The target is subunit IIA of a lactose/cellobiose PTS transporter from Bacillota, part of a bacterial sugar uptake system. The site is mostly helical, with acidic side chains beside hydrophobic ones and a pair of histidines.

Target sequence: MNEKDAEKAMELIYIAGNAKSIALQAIMLAEGGKIKEAREKYKESKEELHKAHEIQTGLLNREVNGETIEKTILLIHAQDHFMSASTVIELTERFIKIYENK

Starting binder, a nanobody (VHH): QVQLVESGGGLVQPGGSLRLSCVASGFTVSTYDMVILGWFRQAPGKEREGLSLILVDYGGETSYSDSVKGRFTISRDNAKNTVYLQMNSLKPEDTAVYYCVAYLFKNRKINKYWGQGTQVTVSS

Co-folded model of the target and the binder:
């Protein structure tokens, strides 16, 4: 397991987790009636997810360019965190709309 | 101060077993956003390679490199703040200095700490 690859996977887990946390905060703001603040947090969550996506894309580009990347459970776990964050963020705008219309 | 102290290395015959220990101190897991502990090794003339990692805050999920999968097992004792590497079916190519590593994540920063290393020699 290459040290740099392991650290990239760890970074992906961390940043994806941050993105998900920010999205959940956006939903909590909407629950409390703070719709404008919720939409600002939602935008922040998408920006954070984009950073995670850049890491994921960087790994894909290396594999396409012929580099061998060891597909450890750590890397698989990192993809799961990214998809979990992506899913929560996709739902966040819909939750904001629900509370905005109450 | 974060400190990692390895022990349990030594000379062993091919096919033998060793158990490495790493005592981690100087930090409190709950004060960090994410904590990863693990083992790397470095053989003479080779790059340092990762062997196994354990995600402390994510249900204790573990990861292994292909070179040691099925032979090595990482485990952790939360009460003693100690990480172990059980090494079975040892081969001459496992001869290396074995390092404990900690990755401590807080405030969007990664802090990496290494132990001093413990020598493992697999030879007849």
């Amino acid at each position: 397991m290459n040290e740099k690859d392991a650290e990239k996977a760890m970074e992906l887990i961390y940043i994806a987790g941050n993105a998900k946390s920010i999205a959940l905060q956006a939903i909590m703001l909407a629950e409390g009636g703070k719709i404008k603040e919720a939409r600002e947090k939602y935008k922040e969550s998408k920006e954070e997810l984009h950073k995670a996506h850049e890491i994921q894309t960087g790994l894909l580009n290396r594999e396409v360019n012929g580099e061998t990347i060891e597909k450890t459970i750590l890397l698989i776990h990192a993809q799961d965190h990214f998809m979990s964050a992506s899913t929560v963020i996709e739902l966040t705008e819909r939750f904001i709309k629900i509370y905005e219309n109450k | 101060q974060v400190q990692l102290v390895e022990s349990g290395g030594g000379l062993v015959q091919p096919g033998g077993s060793l158990r490495l220990s790493c005592v981690a101190s100087g930090f409190t897991v709950s004060t960090y956003d994410m904590v990863i502990l693990g083992w790397f090794r470095q053989a003479p003339g080779k790059e340092r390679e990762g062997l196994s990692l354990i995600l402390v805050d994510y249900g204790g999920e573990t990861s292994y490199s292909d070179s040691v999968k099925g032979r090595f097992t990482i485990s952790r004792d939360n009460a003693k703040n100690t990480v172990y590497l059980q090494m079975n079916s040892l081969k001459p190519e496992d001869t290396a200095v074995y390092y404990c590593v900690a990755y401590l994540f807080k405030n969007r920063k990664i802090n990496k700490y290494w132990g001093q290393g413990t020598q493992v020699t697999v030879s007849s």

Every structure and every effect on binding described here comes from computation, with nothing measured in an experiment. Residues are numbered sequentially along each chain, not by an antibody scheme. Each step is made on the current lead, the best design so far, and compared with it.

What would you expect from Tyr103Val, in the binder's CDR3 loop, where the tyrosine hydrogen-bonds to target Glu7 and rests against Glu7 and Met10?

Expect much weaker binding. The variant has no reliable modelled placement on the target. Valine lacks both the ring and the hydroxyl, so it probably cannot cover the methionine or reach the glutamate.

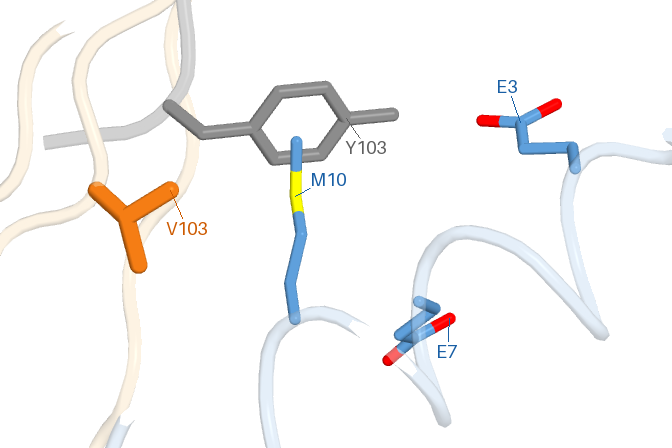
Tyr103Val beside target Glu3, Glu7 and Met10, with the old side chain gray, the new one orange and target residues blue. In every panel, a dashed line is a polar contact in that particular model; the text counts only contacts that most of the models share.

What does Leu55Ile do to affinity, given that this CDR2 leucine lies against target His77?

Nothing meaningful is predicted, and the current lead stays. Isoleucine only grazes target Ile13, Leu74 and His77, while binder Ile110 gains contact with target Glu11. The exact branching at position 55 seems to matter little.

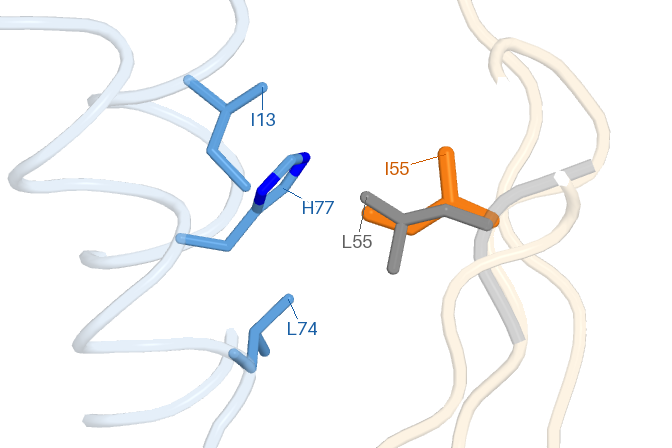
Leu55Ile with target Ile13, Leu74 and His77.

Would Asp33Ile + Tyr103Asn + Asn107Phe mature affinity? Asp33, in CDR1, touches and hydrogen-bonds to target Tyr14. In CDR3, Tyr103 engages target Glu7 and Met10, and Asn107 brushes Tyr14.

No, predicted affinity stays about flat, and the substitutions are dropped. The binder sits differently: Ile33 meets target Leu91, Asn103 hydrogen-bonds to target Glu31 and Tyr99 and lies against Phe95, and Phe107 has no steady partner. This says little about what the original site tolerates.

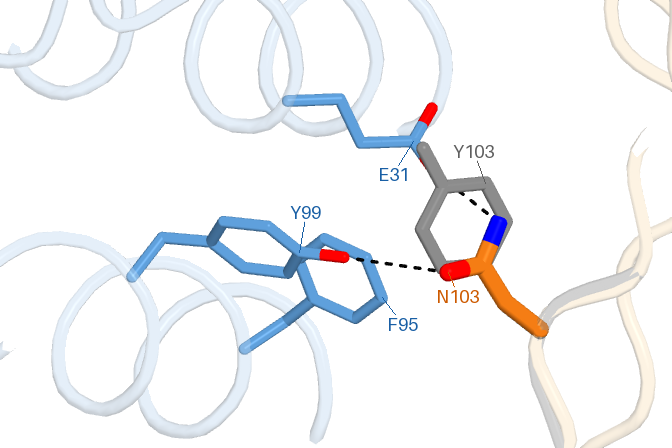
Tyr103Asn with target Glu31, Phe95 and Tyr99, the old binder laid onto the variant's pose.

Is Phe105Trp, which enlarges a CDR3 ring resting on target Met10 and Tyr14, affinity-enhancing, affinity-reducing or affinity-neutral?

Affinity-reducing, by prediction. No dependable bound arrangement emerges, so contacts cannot show why. The larger ring may fit poorly against those two target side chains.

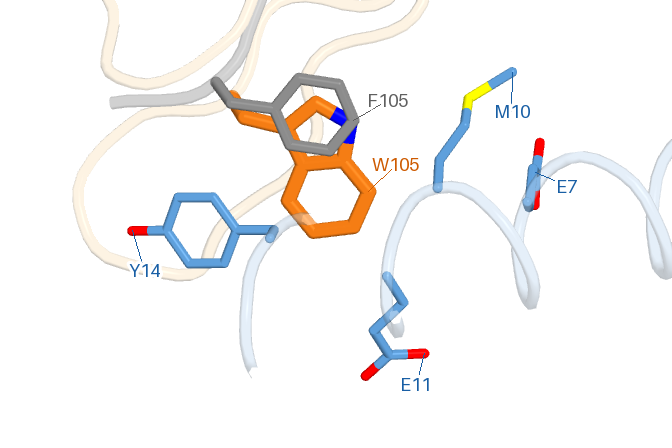
Phe105Trp with target Glu7, Met10, Glu11 and Tyr14.

What would you expect if Lys112Asn replaced the CDR3 lysine that forms salt bridges with target Glu3 and Glu7?

Expect far weaker binding. The binder can no longer be placed with confidence, plausibly because a short, neutral amide cannot replace a long, positive side chain between two carboxylates.

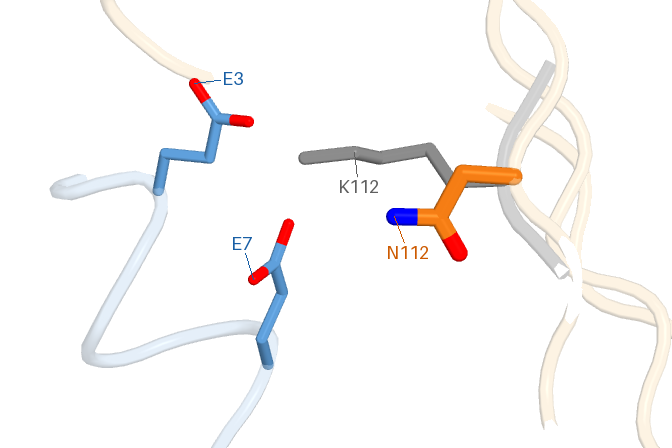
Lys112Asn laid onto the earlier design's pose, with target Glu3 and Glu7.

What does Asn107Asp do to affinity, at a CDR3 position that only skims target Tyr14?

Computed affinity holds about steady, and the substitution is not kept. Aspartate skims the same tyrosine, suggesting that this position is too peripheral for the added charge to matter.

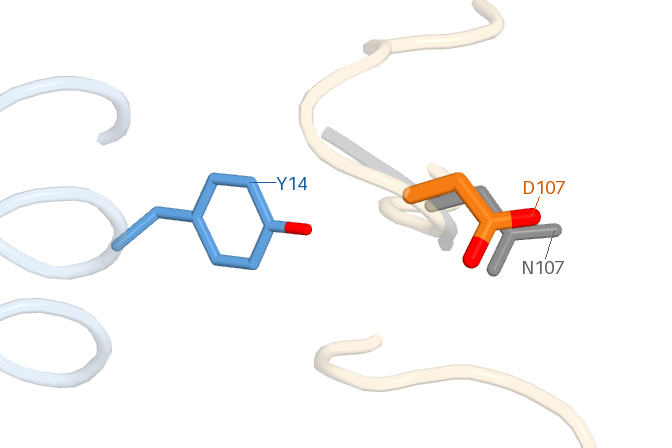
Asn107Asp beside target Tyr14.

Would Ile110Lys be an affinity-maturing change, when this CDR3 isoleucine has no steady contact with the target?

Yes, it is predicted to mature affinity, and the variant becomes the current lead. Lys110 forms salt bridges with target Glu7 and Glu11. These lie about one helical turn apart, on the same face, which probably lets one flexible, positive side chain serve both.

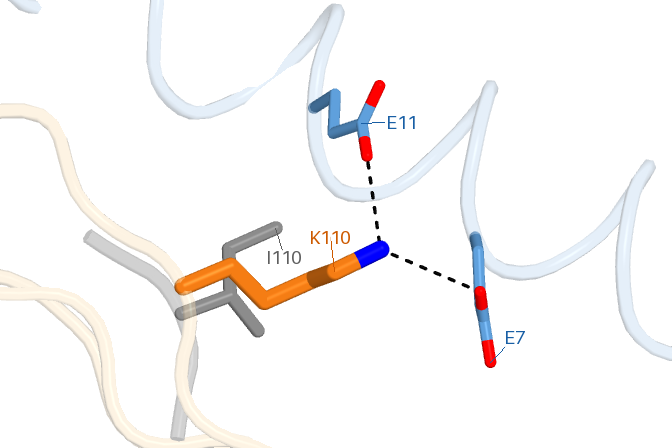
Ile110Lys with target Glu7 and Glu11.

How would you categorise Lys112His, which puts an imidazole in place of the lysine paired with target Glu3 and Glu7?

As affinity-reducing in the model. His112 makes only glancing contact with Glu7, and binder Tyr103 loses its hydrogen bond to that glutamate. A new salt bridge from binder Arg108 to target Glu44 does not make up the difference. Histidine is likely too short and too seldom charged for this role.

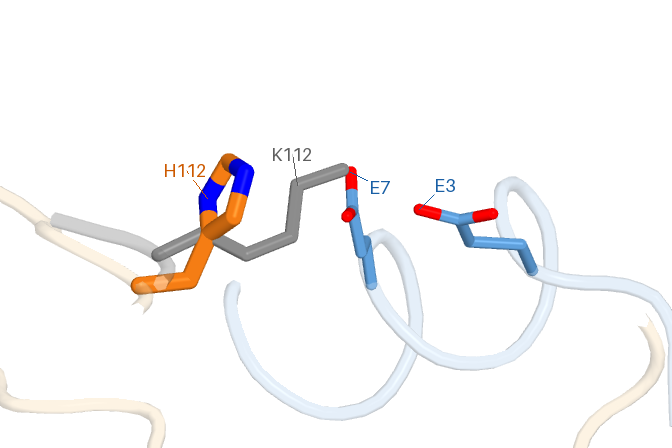
Lys112His with target Glu3 and Glu7.

What would you expect from Asp33Asn + Glu61Asp + Phe105Glu? Asp33 hydrogen-bonds to target Tyr14, Glu61 in CDR2 touches and hydrogen-bonds to target His77, and Phe105 covers target Met10 and Tyr14.

Expect much weaker binding, with no trustworthy modelled complex. Trading a hydrophobic ring for a carboxylate near an acidic helix is a reasonable suspect, but the three effects cannot be separated.

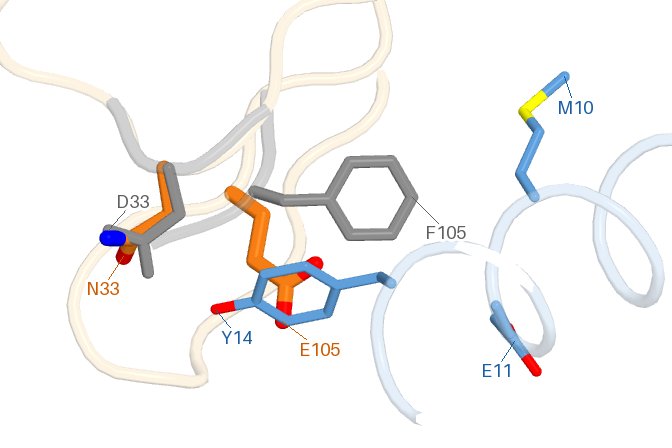
Phe105Glu and Asp33Asn laid onto the earlier design's pose, with target Met10, Glu11 and Tyr14.

What does Glu61Leu do to affinity, exchanging the glutamate that hydrogen-bonds to target His77 for a hydrophobic residue?

It raises predicted affinity and joins Lys110 in the current lead. Leu61 nestles against target Ile73 and His77. Binder Tyr58 also reaches His77, and binder Ser65 trades its packing against target Met1 for hydrogen bonds to the Met1 backbone and Glu70. Covering nonpolar surface here appears to be worth more than the old hydrogen bond.

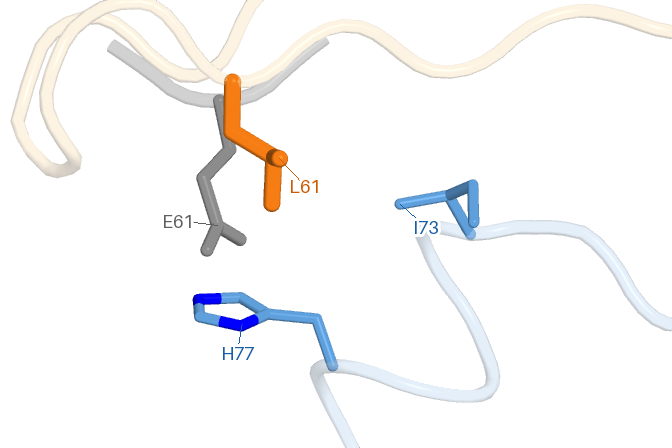
Glu61Leu with target Ile73 and His77.

Would Leu53Ile + Tyr58Phe + Arg108Ser count as affinity maturation? In CDR2, Leu53 contacts target Met1 and Met10, and Tyr58 contacts target Ile13, His77 and His81. In CDR3, Arg108 pairs with target Glu48, near the like-charged Lys51, and its backbone hydrogen-bonds to target Tyr14.

No, predicted affinity erodes sharply. Ile53 touches target Leu74 instead of the methionines, Phe58 keeps only His81, and Ser108 keeps only the backbone bond. Binder Leu55 and Ser65 also lose contacts. Thinner packing and the missing salt bridge may both contribute.

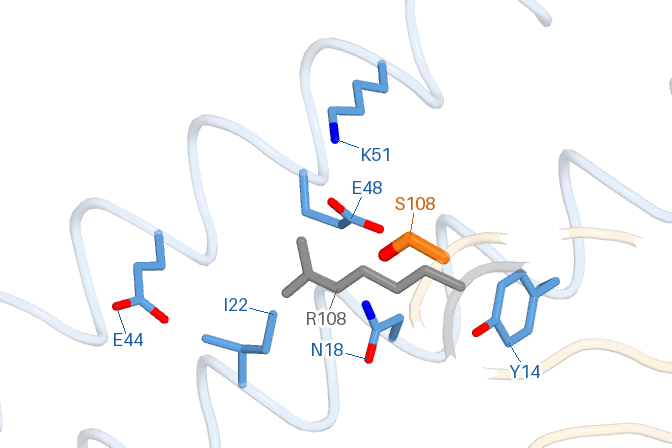
Arg108Ser with target Tyr14, Asn18, Ile22, Glu44, Glu48 and Lys51.

Is Lys112Tyr enhancing, reducing or neutral, with an aromatic ring where lysine bridges target Glu3 and Glu7?

Strongly affinity-reducing, as computed, and no convincing placement is found. Tyrosine can donate a hydrogen bond but carries no positive charge. Together with asparagine and histidine, it points to charge as the likely requirement.

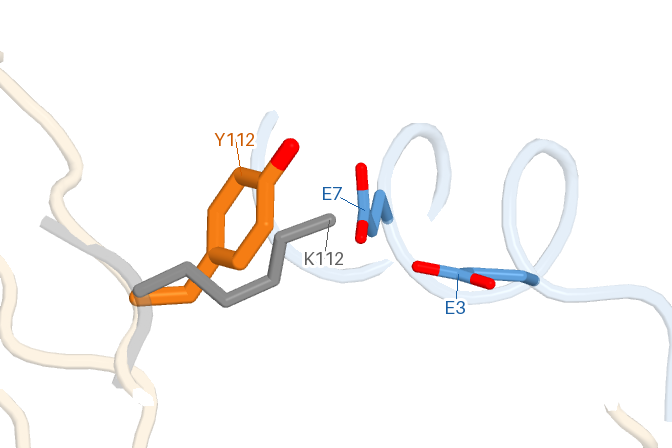
Lys112Tyr laid onto the earlier design's pose, with target Glu3 and Glu7.

What would you expect from Ile36Val, which shortens a CDR1 side chain lying against target Met10?

Expect roughly unchanged binding, so the current lead keeps isoleucine. Valine still reaches Met10, which may be enough. Binder Met34 and Phe105 gain contacts with target Met10 and Glu11 respectively, while binder Leu55 and Ser65 lose theirs with target His77 and the Met1 backbone.

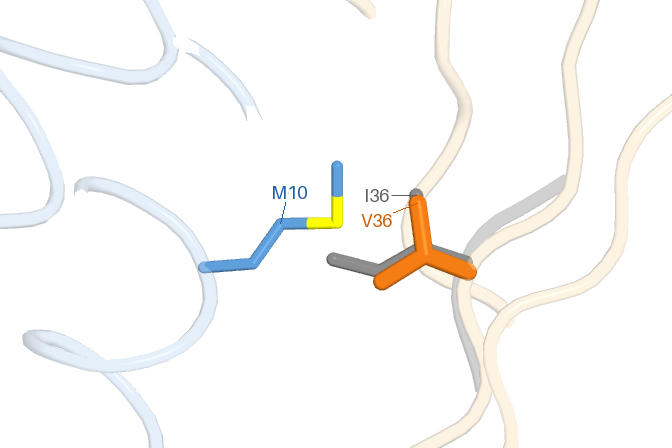
Ile36Val beside target Met10.

What does Phe105His + Arg108Asn + Lys110Asp do to affinity? Within CDR3, Phe105 rests on target Met10 and Tyr14, Arg108 engages target Tyr14 and Glu48, and Lys110 bridges target Glu7 and Glu11.

It greatly lowers predicted affinity and leaves the binder's position uncertain. Asp110 would probably repel the glutamates that lysine attracts, though the other substitutions remove a charge and a hydrophobic ring, so none can be blamed alone.

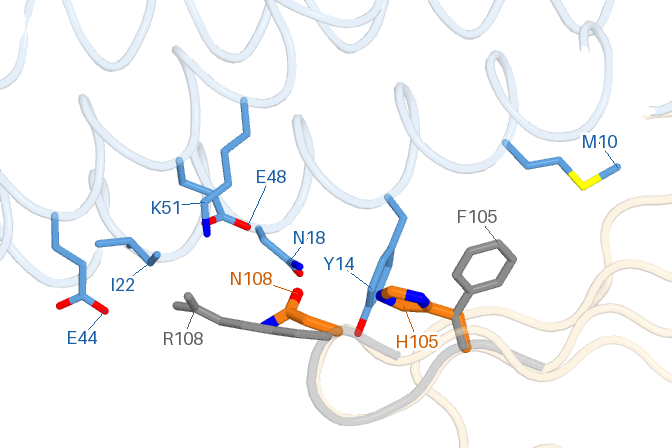
Arg108Asn and Phe105His laid onto the earlier design's pose, with target residues including Met10, Tyr14, Glu48 and Lys51.

Would Ile36Leu mature affinity, swapping the isoleucine against target Met10 for its isomer?

No, modelled affinity falls steeply, and there is no reliable complex to inspect. The contacts do not explain so large an effect from moving one methyl branch.

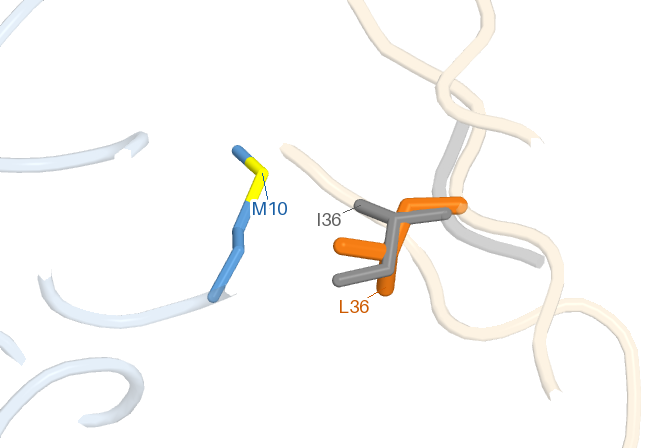
Ile36Leu laid onto the earlier design's pose, with target Met10.

How would you categorise Tyr58Glu + Tyr103Trp + Asn111Tyr? Tyr58 lies against target Ile13, His77 and His81, Tyr103 hydrogen-bonds to target Glu7 and covers Met10, and Asn111 in CDR3 has no steady partner.

As affinity-enhancing, by prediction, and all three enter the current lead. Glu58 touches and hydrogen-bonds to both histidines, Trp103 preserves the tyrosine's interactions, and Tyr111 makes no lasting contact. Binder Met34 gains target Met10, while binder Leu55, Ser65 and Asp66 give up some contact. A carboxylate suits histidine donors, and an indole offers both a broad face and a donor, so either could help, but no substitution is isolated.

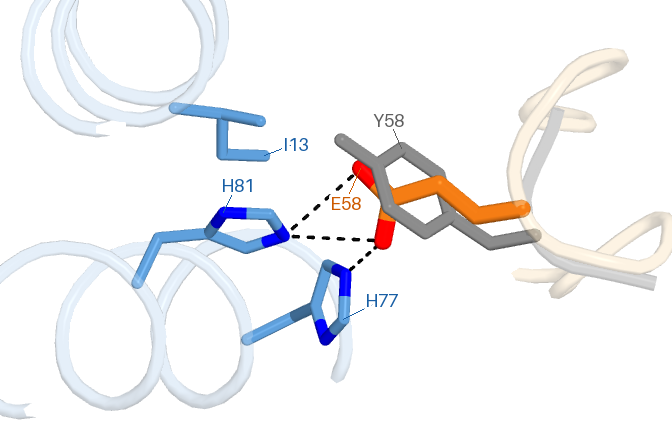
Tyr58Glu with target Ile13, His77 and His81.

What would you expect if Leu61Gly removed the side chain resting on target Ile73 and His77?

Expect far weaker binding. Glycine has no steady target contact, binder Glu58 loses its packing against His77, and binder Ser65 loses its hydrogen bond to target Glu70. Leucine's bulk probably supports this region, and glycine may also loosen the loop.

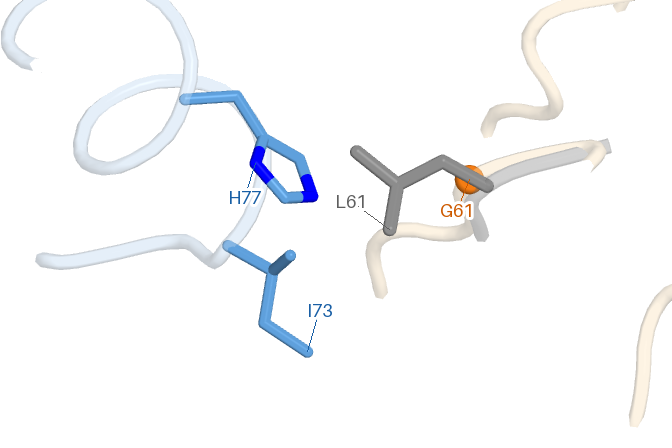
Leu61Gly with target Ile73 and His77.

What does Ile36Trp do to affinity, placing a large ring where isoleucine meets target Met10?

Predicted affinity hardly moves, and the current lead stands. Trp36 reaches target Met10, Ile13 and Leu74, but binder Leu53 loses Met10 and binder Glu58 loses target His77, so gains and losses may cancel. Size alone cannot explain why valine and tryptophan are tolerated here while leucine is not.

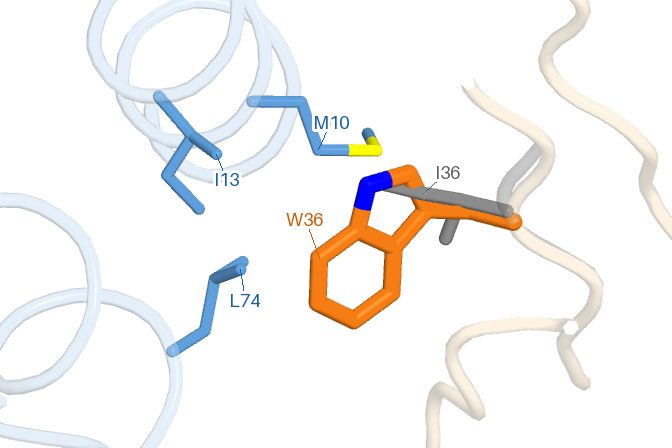
Ile36Trp with target Met10, Ile13 and Leu74.

Which design comes out best overall?

The one carrying Tyr58Glu + Glu61Leu + Tyr103Trp + Ile110Lys + Asn111Tyr. It is predicted to bind far better than the starting design, with a confidently modelled interface.

Its sequence: QVQLVESGGGLVQPGGSLRLSCVASGFTVSTYDMVILGWFRQAPGKEREGLSLILVDEGGLTSYSDSVKGRFTISRDNAKNTVYLQMNSLKPEDTAVYYCVAWLFKNRKKYKYWGQGTQVTVSS

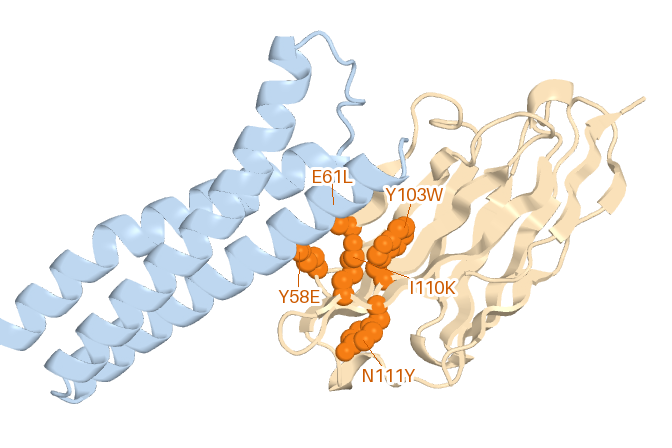
The whole final complex, with the target pale blue, the binder pale orange and side chains that differ from the start as orange spheres.

What does this target want from a binder?

The predictions favor positive charge along the target's acidic helix: binder Lys110 and Lys112 facing target Glu3, Glu7 and Glu11, with framework Arg48 also pairing with Glu3. Binder Arg108 adds a salt bridge to target Glu48. Around target Met10 and Tyr14, they favor hydrophobic cover from binder Met34, Ile36, Leu53 and Phe105, plus an aromatic residue at 103 that can donate a hydrogen bond to target Glu7. Near target Ile73 and His77, they favor leucine at binder position 61. Binder Glu58 appears to suit the two histidines, although it is only tested in combination.

The predictions argue against removing the charge at 112, stripping the side chain from 61, or using valine at 103, tryptophan at 105 or leucine at 36. Acidic residues at 105 and 110 look risky, on the weaker evidence of combined substitutions. The conservative swaps at 55 and 107 make little predicted difference.